# Side-chain changes in a minibinder against a helix-turn-helix protein

The starting design was an 82-residue minibinder, modelled with two of its helices lying against a DNA binding HTH domain-containing protein from unclassified Deltaproteobacteria.

Target sequence: MDSGKTYASAKALERCVSDCEKTVIIHALRRTKGDTTMAAQMLGTTKRSLAGKIHKYEIDCTQFESE

Starting design: MDFIELIRRAQRFVIKLEKNPPNPKLVERFLRVFFQFLDKIEDLLEALQEPGGSEEEIKKKLEEIEKIEEEIIEILEELENQ

The binder's first helix ran along the target from Ala12 to His27. Its second helix laid Leu31, Phe34, Phe35, Leu38, Ile41 and Leu45 against a largely nonpolar strip, and brought Asp39 and Glu42 near the target's Glu21, Lys53 and Lys56.

All structures and outcomes here were computed, and none was measured. Each trial was made from and compared with the baseline, the best design up to that point.

## Trial 1

The binder received alanine in place of Gln11, which had rested against target Cys20. The change was predicted to be harmless. Alanine only grazed Cys20, suggesting that the original contact contributed little in this pose.

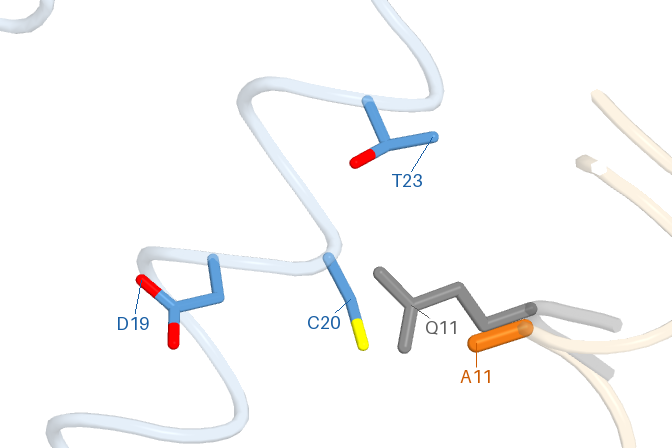
Alanine (orange) in place of binder Gln11 (gray), with target Asp19, Cys20 and Thr23 in blue. These views use one predicted model apiece and draw its polar contacts as dashes; the text goes by what most predictions agree on, which may be fewer bonds.

## Trial 2

This trial put phenylalanine in place of Asp39 and leucine in place of Gln49. The aspartate had formed a salt bridge with target Lys53, close to target Glu21, and the glutamine had brushed target Glu14. Predicted binding was essentially unchanged. Phe39 lay against Lys53, while Leu49 made no lasting contact. Relief of repulsion from Glu21 may have offset the lost bridge.

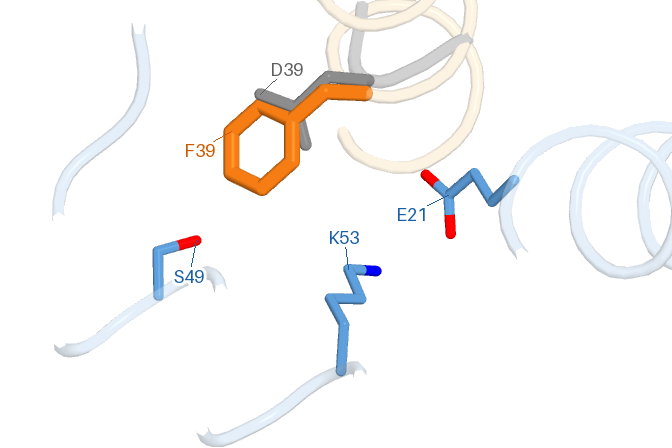
Phenylalanine in place of binder Asp39, with target Glu21, Ser49 and Lys53.

## Trial 3

Glutamate was tried in place of Asp2, a binder loop residue with no stable hold on the target. This was predicted to be neutral. Glutamate likewise made no steady contact and kept the charge, which probably explains the result.

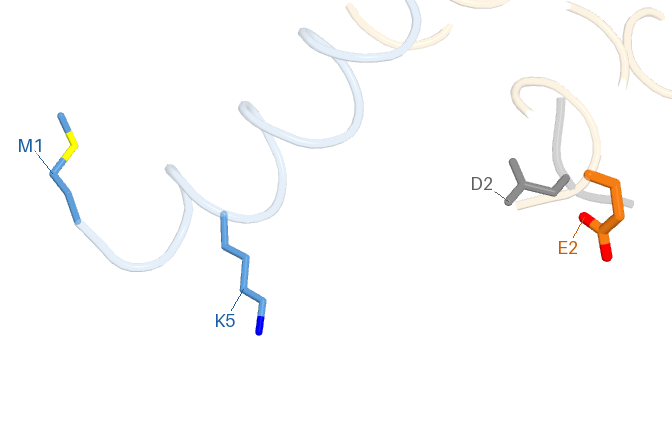
Glutamate in place of binder Asp2, with target Met1 and Lys5.

## Trial 4

The binder took glutamate in place of Phe35, whose ring had sat among target Glu21, Val24, Ile25, Leu43, Thr45 and Lys53. The change was predicted to impair binding severely, and the variant could not be placed reliably on the target. Burying a carboxylate in a largely nonpolar pocket, beside another acid, was probably too costly.

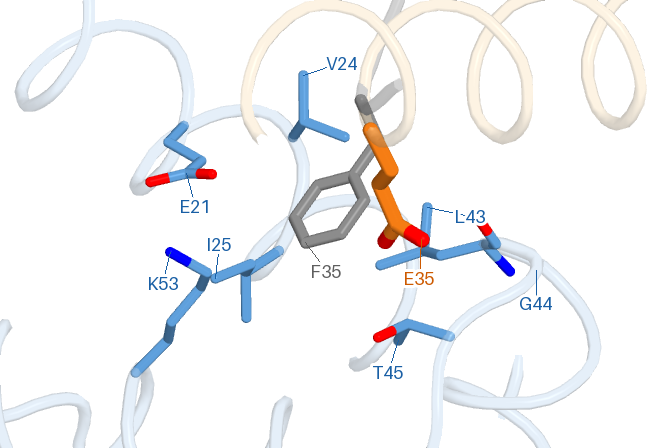
Glutamate in place of binder Phe35, overlaid on the earlier pose, with target Glu21, Val24, Ile25, Leu43, Thr45 and Lys53.

## Trial 5

Valine in place of Ile4 was paired with alanine in place of Arg32. The isoleucine had touched target Ala12 and Leu13; the arginine had met target Leu43 and Gly44 and hydrogen-bonded to the Met42 backbone. Together the changes were predicted to be harmless. Val4 kept Leu13 and Ala32 kept Leu43, so the hydrogen bond appeared dispensable here.

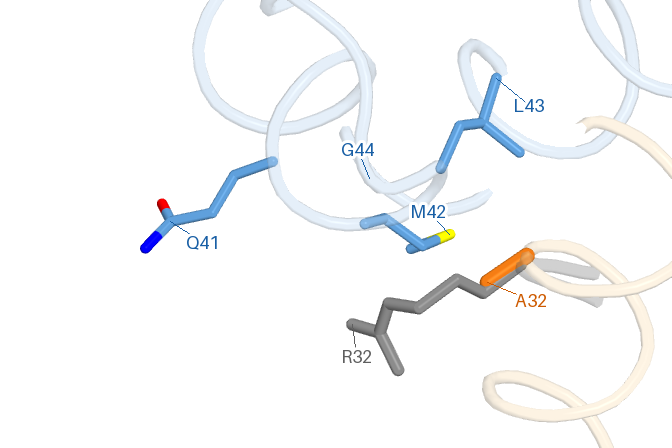
Alanine in place of binder Arg32, with target Gln41, Met42, Leu43 and Gly44.

## Trial 6

Lysine went in place of Arg8, which had touched target Cys16 and paired with target Asp19, and isoleucine in place of Glu28, which had leaned on target Met42. Predicted binding stayed about level. Lys8 lost steady contact and Ile28 only skimmed target Arg31 and Met42, suggesting that neither original side chain was essential.

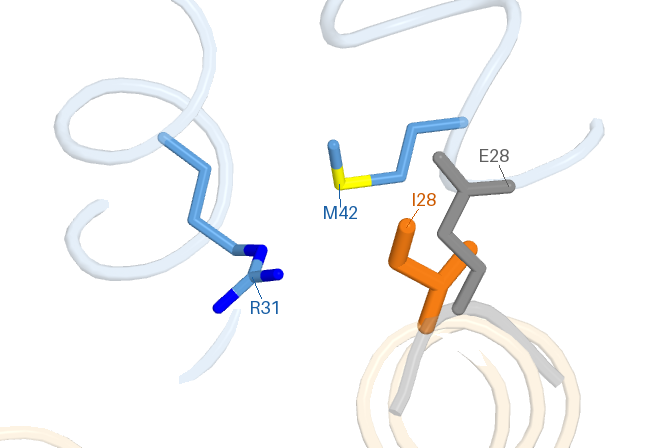
Isoleucine in place of binder Glu28, with target Arg31 and Met42.

## Trial 7

The starting design, still the baseline, received arginine in place of both Ile4 and Glu42. Ile4 had touched target Ala12 and Leu13, while Glu42 had bridged to target Lys53 and Lys56 close to the like-charged Glu21. The pair was predicted to improve binding greatly and entered the baseline.

Arg42 formed a salt bridge with target Glu21 and a hydrogen bond to target Tyr57, although it now lay near the two positive lysines. Arg4 merely brushed target Ser9, and binder Phe3 gained contacts with target Ser9 and Ala10. Pairing with Glu21, at the edge of the nonpolar strip, may be worth more than pairing with the lysines, but neither change was tested alone.

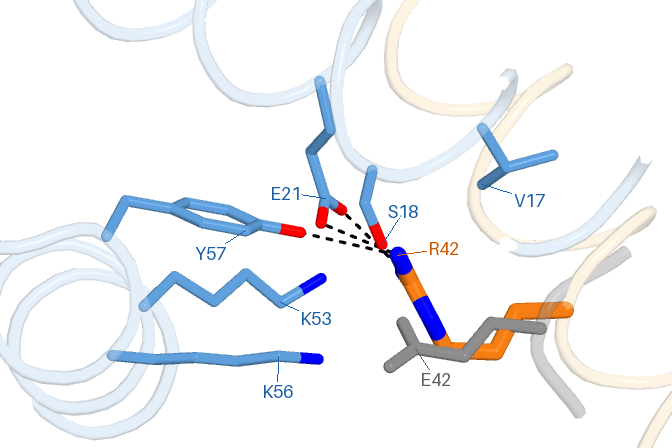
Arginine in place of binder Glu42, with target Val17, Glu21, Lys53, Lys56 and Tyr57.

## Trial 8

Leucine in place of Ile7 came with asparagine in place of Leu31. Ile7 had contacted target Ala12, Leu13 and Cys16, and Leu31 target Val24 and His27. The combination was predicted to be harmless. Leu7 retained only Cys16 and Asn31 made glancing contacts, but binder Arg4 settled against Ala12, Leu13 and Cys16, perhaps compensating.

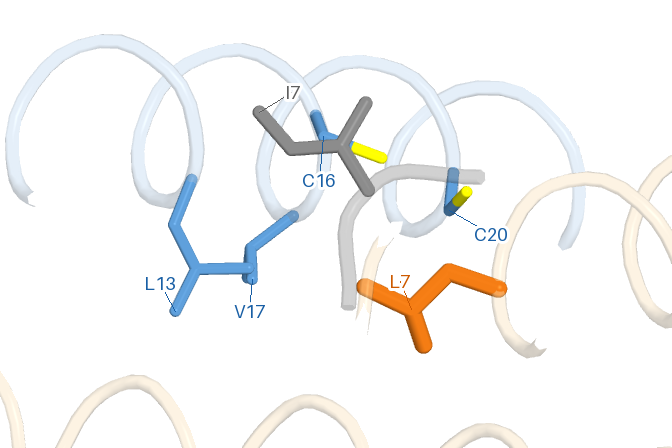
Leucine in place of binder Ile7, with the old binder overlaid on the new pose beside target Leu13, Cys16, Val17 and Cys20.

## Trial 9

The changes were alanine in place of Glu18, which had grazed target Thr23 and His27, and methionine in place of Glu28, which had rested on target Met42. They were predicted to be harmful. Ala18 still grazed His27 and Met28 still met Met42, while binder Phe3 lost its hold on target Ser9 and Ala10. That loss had been tolerated in trial 8, so the contacts offered no clear explanation.

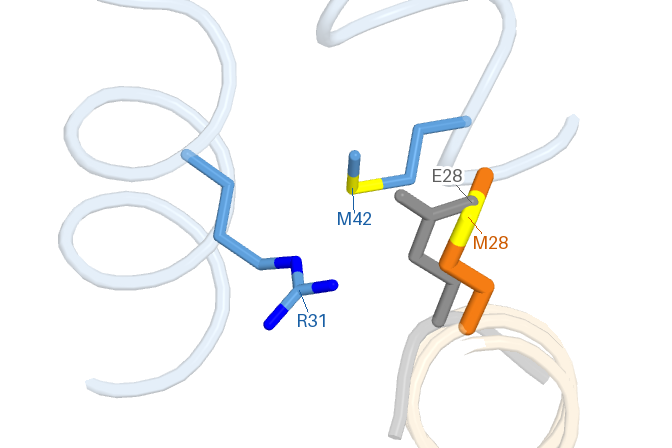
Methionine in place of binder Glu28, with target Arg31 and Met42.

## Trial 10

Methionine was put in place of Ile7, which had lain against target Ala12, Leu13 and Cys16. This change was predicted to be helpful and was carried forward with Arg4 and Arg42. Met7 kept Leu13 and Cys16 and reached target Val17, while binder Gln11 regained target Cys20 and hydrogen-bonded to target Thr23. A flexible side chain without branching next to the backbone may have let the first helix seat better.

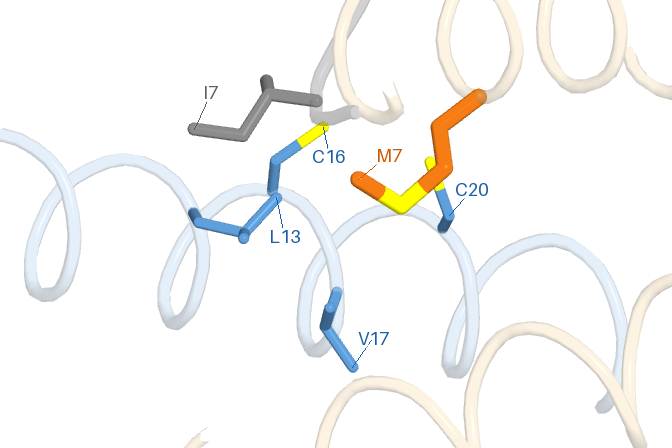
Methionine in place of binder Ile7, with the old binder overlaid on the new pose beside target Leu13, Cys16, Val17 and Cys20.

## Trial 11

The binder received phenylalanine in place of Arg32, which had hydrogen-bonded to the backbone of target Gln41 and Met42 and touched target Leu43. It was predicted to impair binding. The ring lay against target Leu43 and Gly44 without those bonds. Since alanine had been tolerated earlier, the ring's rigid bulk seemed a likelier cause than the missing bonds alone.

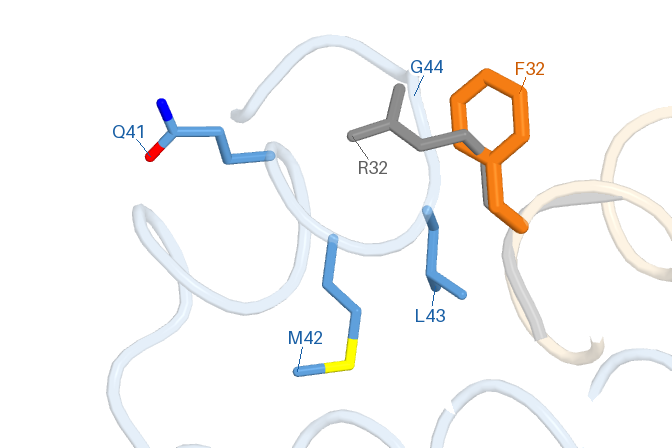
Phenylalanine in place of binder Arg32, with target Gln41, Met42, Leu43 and Gly44.

## Trial 12

Lysine in place of Arg32 was combined with methionine in place of Leu45. The arginine had engaged target Gln41 through Leu43, and the leucine target Ala10, Leu13 and Glu14. Little difference in binding was predicted. Lys32 lay along target Leu43 and Gly44, and Met45 kept Leu13 and Glu14. Both changes preserved the side chain's general character, which was probably enough.

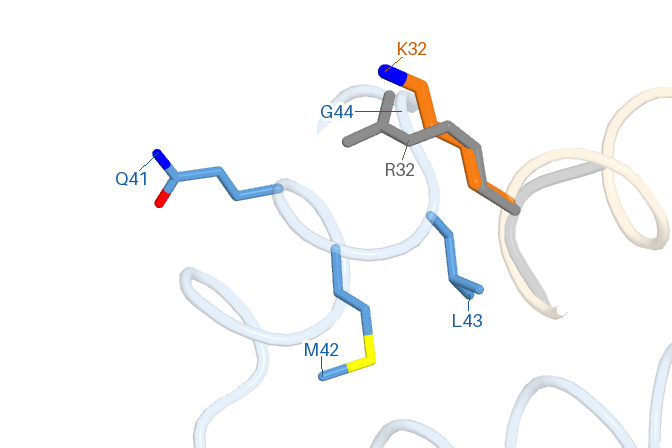
Lysine in place of binder Arg32, with target Gln41, Met42, Leu43 and Gly44.

## Trial 13

This trial put serine in place of Gln11 and valine in place of Arg32. Gln11 had hydrogen-bonded to target Asp19 and Thr23 and touched target Cys20; Arg32 had bonded to the target backbone at Gln41 and Met42. The pair was predicted to be very harmful. Ser11 scarcely reached Cys20 and Thr23, and Val32 met target Leu43 and Gly44. Losing polar anchors on both helices may have been responsible, as may the modest helix propensity of serine and valine.

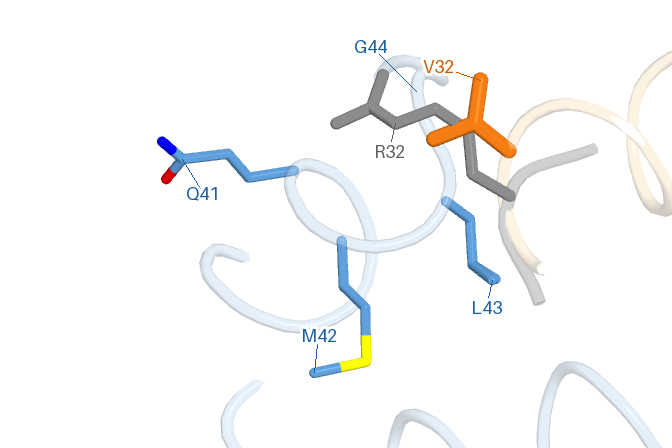
Valine in place of binder Arg32, with target Gln41, Met42, Leu43 and Gly44.

## Trial 14

Lysine was tested alone in place of Arg32, the partner of target Gln41, Met42 and Leu43. It was predicted to be harmless. Lysine touched target Leu43 and Gly44 without the backbone hydrogen bonds, suggesting that a flexible, positive side chain could do without them.

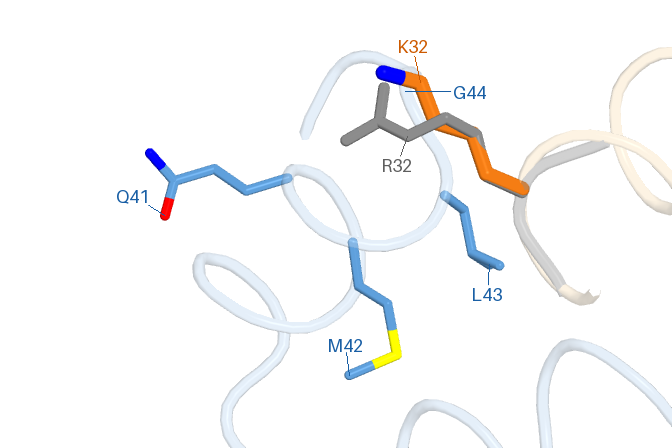
Lysine in place of binder Arg32, beside target Gln41 through Gly44.

## Trial 15

Leucine went in place of Met7, which had spanned target Leu13, Cys16 and Val17. Predicted binding held steady, and methionine stayed in the baseline. Leu7 kept only Cys16, while binder Leu17 gained target His27. Methionine's advantage over isoleucine may therefore have owed more to shape near the backbone than to reaching Val17.

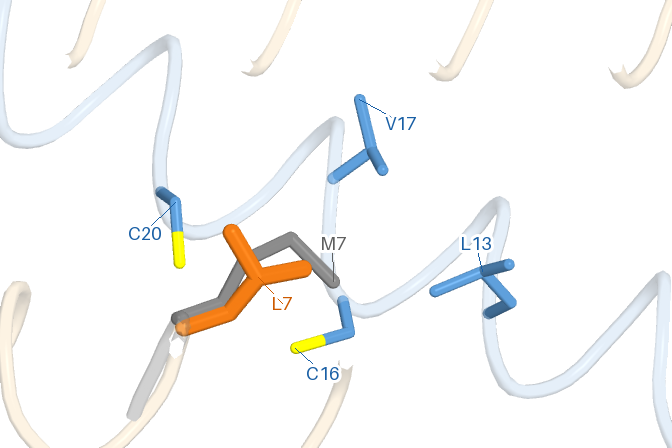
Leucine in place of binder Met7, with target Leu13, Cys16, Val17 and Cys20.

## Trial 16

Tyrosine was tried in place of Arg32, which had held the target backbone at Gln41 and Met42 and leaned on target Leu43. The change was predicted to be harmful. Like phenylalanine, tyrosine sat against target Leu43 and Gly44. Despite new contacts from binder Pro24 and Val27 to target Arg31, an aromatic ring again seemed ill suited to the end of this target helix.

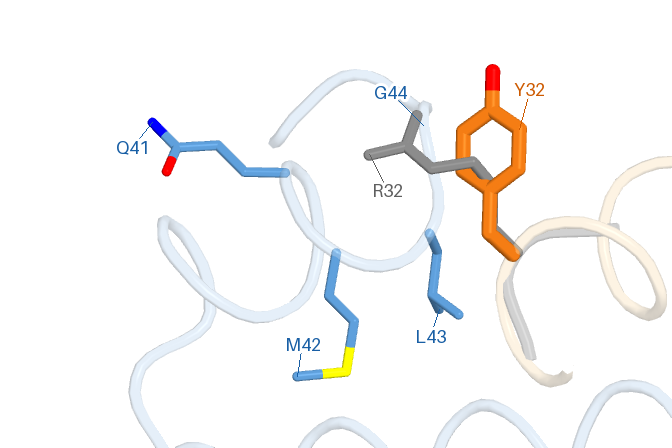
Tyrosine in place of binder Arg32, with target Gln41, Met42, Leu43 and Gly44.

## Trial 17

The binder took serine in place of Pro24, which had skimmed target Arg31, and alanine in place of Leu31, which had pressed on target Val24. Together they were predicted to impair binding. Ser24 still skimmed Arg31, Ala31 only brushed Val24 and its neighbours, and binder Val14 lost a backbone hydrogen bond to target His27. Looser packing may have contributed, but asparagine had been tolerated at position 31, so losing the proline may also have mattered.

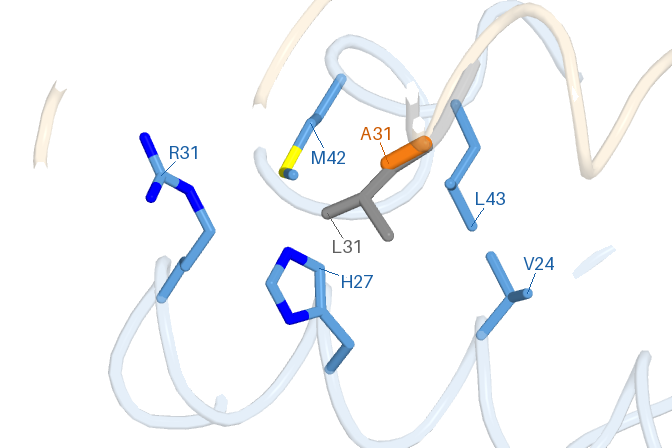
Alanine in place of binder Leu31, with target Val24, His27, Arg31, Met42 and Leu43.

## Trial 18

Proline in place of Asp2 accompanied methionine in place of Leu45. Asp2 had made no lasting contact, whereas Leu45 had touched target Ala10, Leu13 and Glu14. Binding was predicted to be greatly impaired. Pro2 found no partner, Met45 kept Leu13 and Glu14, and contacts along the first helix shifted, with binder Met7 losing target Val17. Because Met45 had been tolerated in trial 12, proline was the likelier cause, perhaps by disturbing the start of that helix.

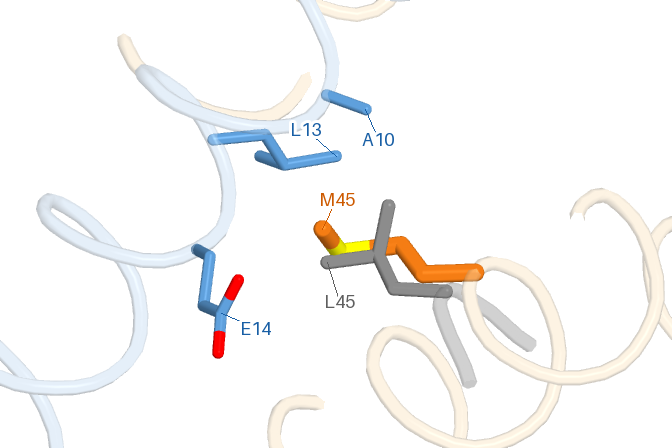
Methionine in place of binder Leu45, with target Ala10, Leu13 and Glu14.

## The final design

The best design came from trial 10 and carried arginine in place of Ile4, methionine in place of Ile7 and arginine in place of Glu42. It was predicted to bind far better than the starting design, with a confidently modelled interface.

Final sequence: MDFRELMRRAQRFVIKLEKNPPNPKLVERFLRVFFQFLDKIRDLLEALQEPGGSEEEIKKKLEEIEKIEEEIIEILEELENQ

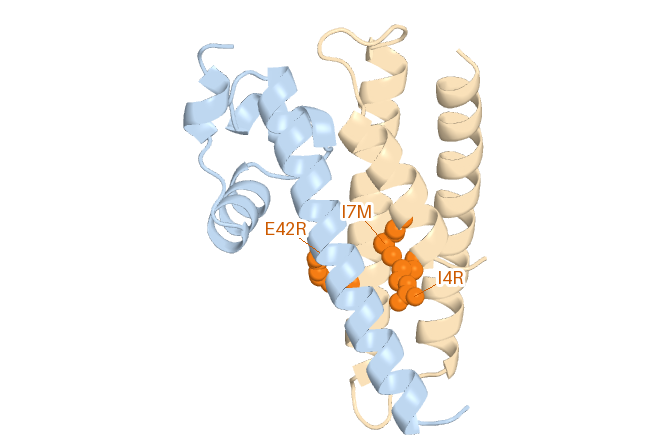
The final complex, with the target in pale blue, the binder in pale orange and side chains that differ from the start as orange spheres.

## What the target wants from a binder

The predictions favored a nonpolar face on the binder's second helix. Phe35 occupied the pocket lined by target Val24, Ile25 and Leu43, while binder Leu31, Phe34, Leu38, Ile41 and Leu45 covered the target from Ala10 to Val24. Positions 34, 38 and 41 were never varied, so their role rests on modelled contacts alone.

On the first helix, the predictions favored methionine at position 7, with leucine comparable, and glutamine at 11 supplied hydrogen bonds in the final pose. Arginines at 4 and 42 were favored as a pair, with Arg42 bridging to target Glu21. Position 32 suited arginine or lysine and, in the starting design, tolerated alanine.

The predictions argued against an acid at binder position 35 and an aromatic ring at 32. They also disfavored the binder pairs Ser11 with Val32, Pro2 with Met45, Ala18 with Met28, and Ser24 with Ala31, although no member of these pairs was tested alone.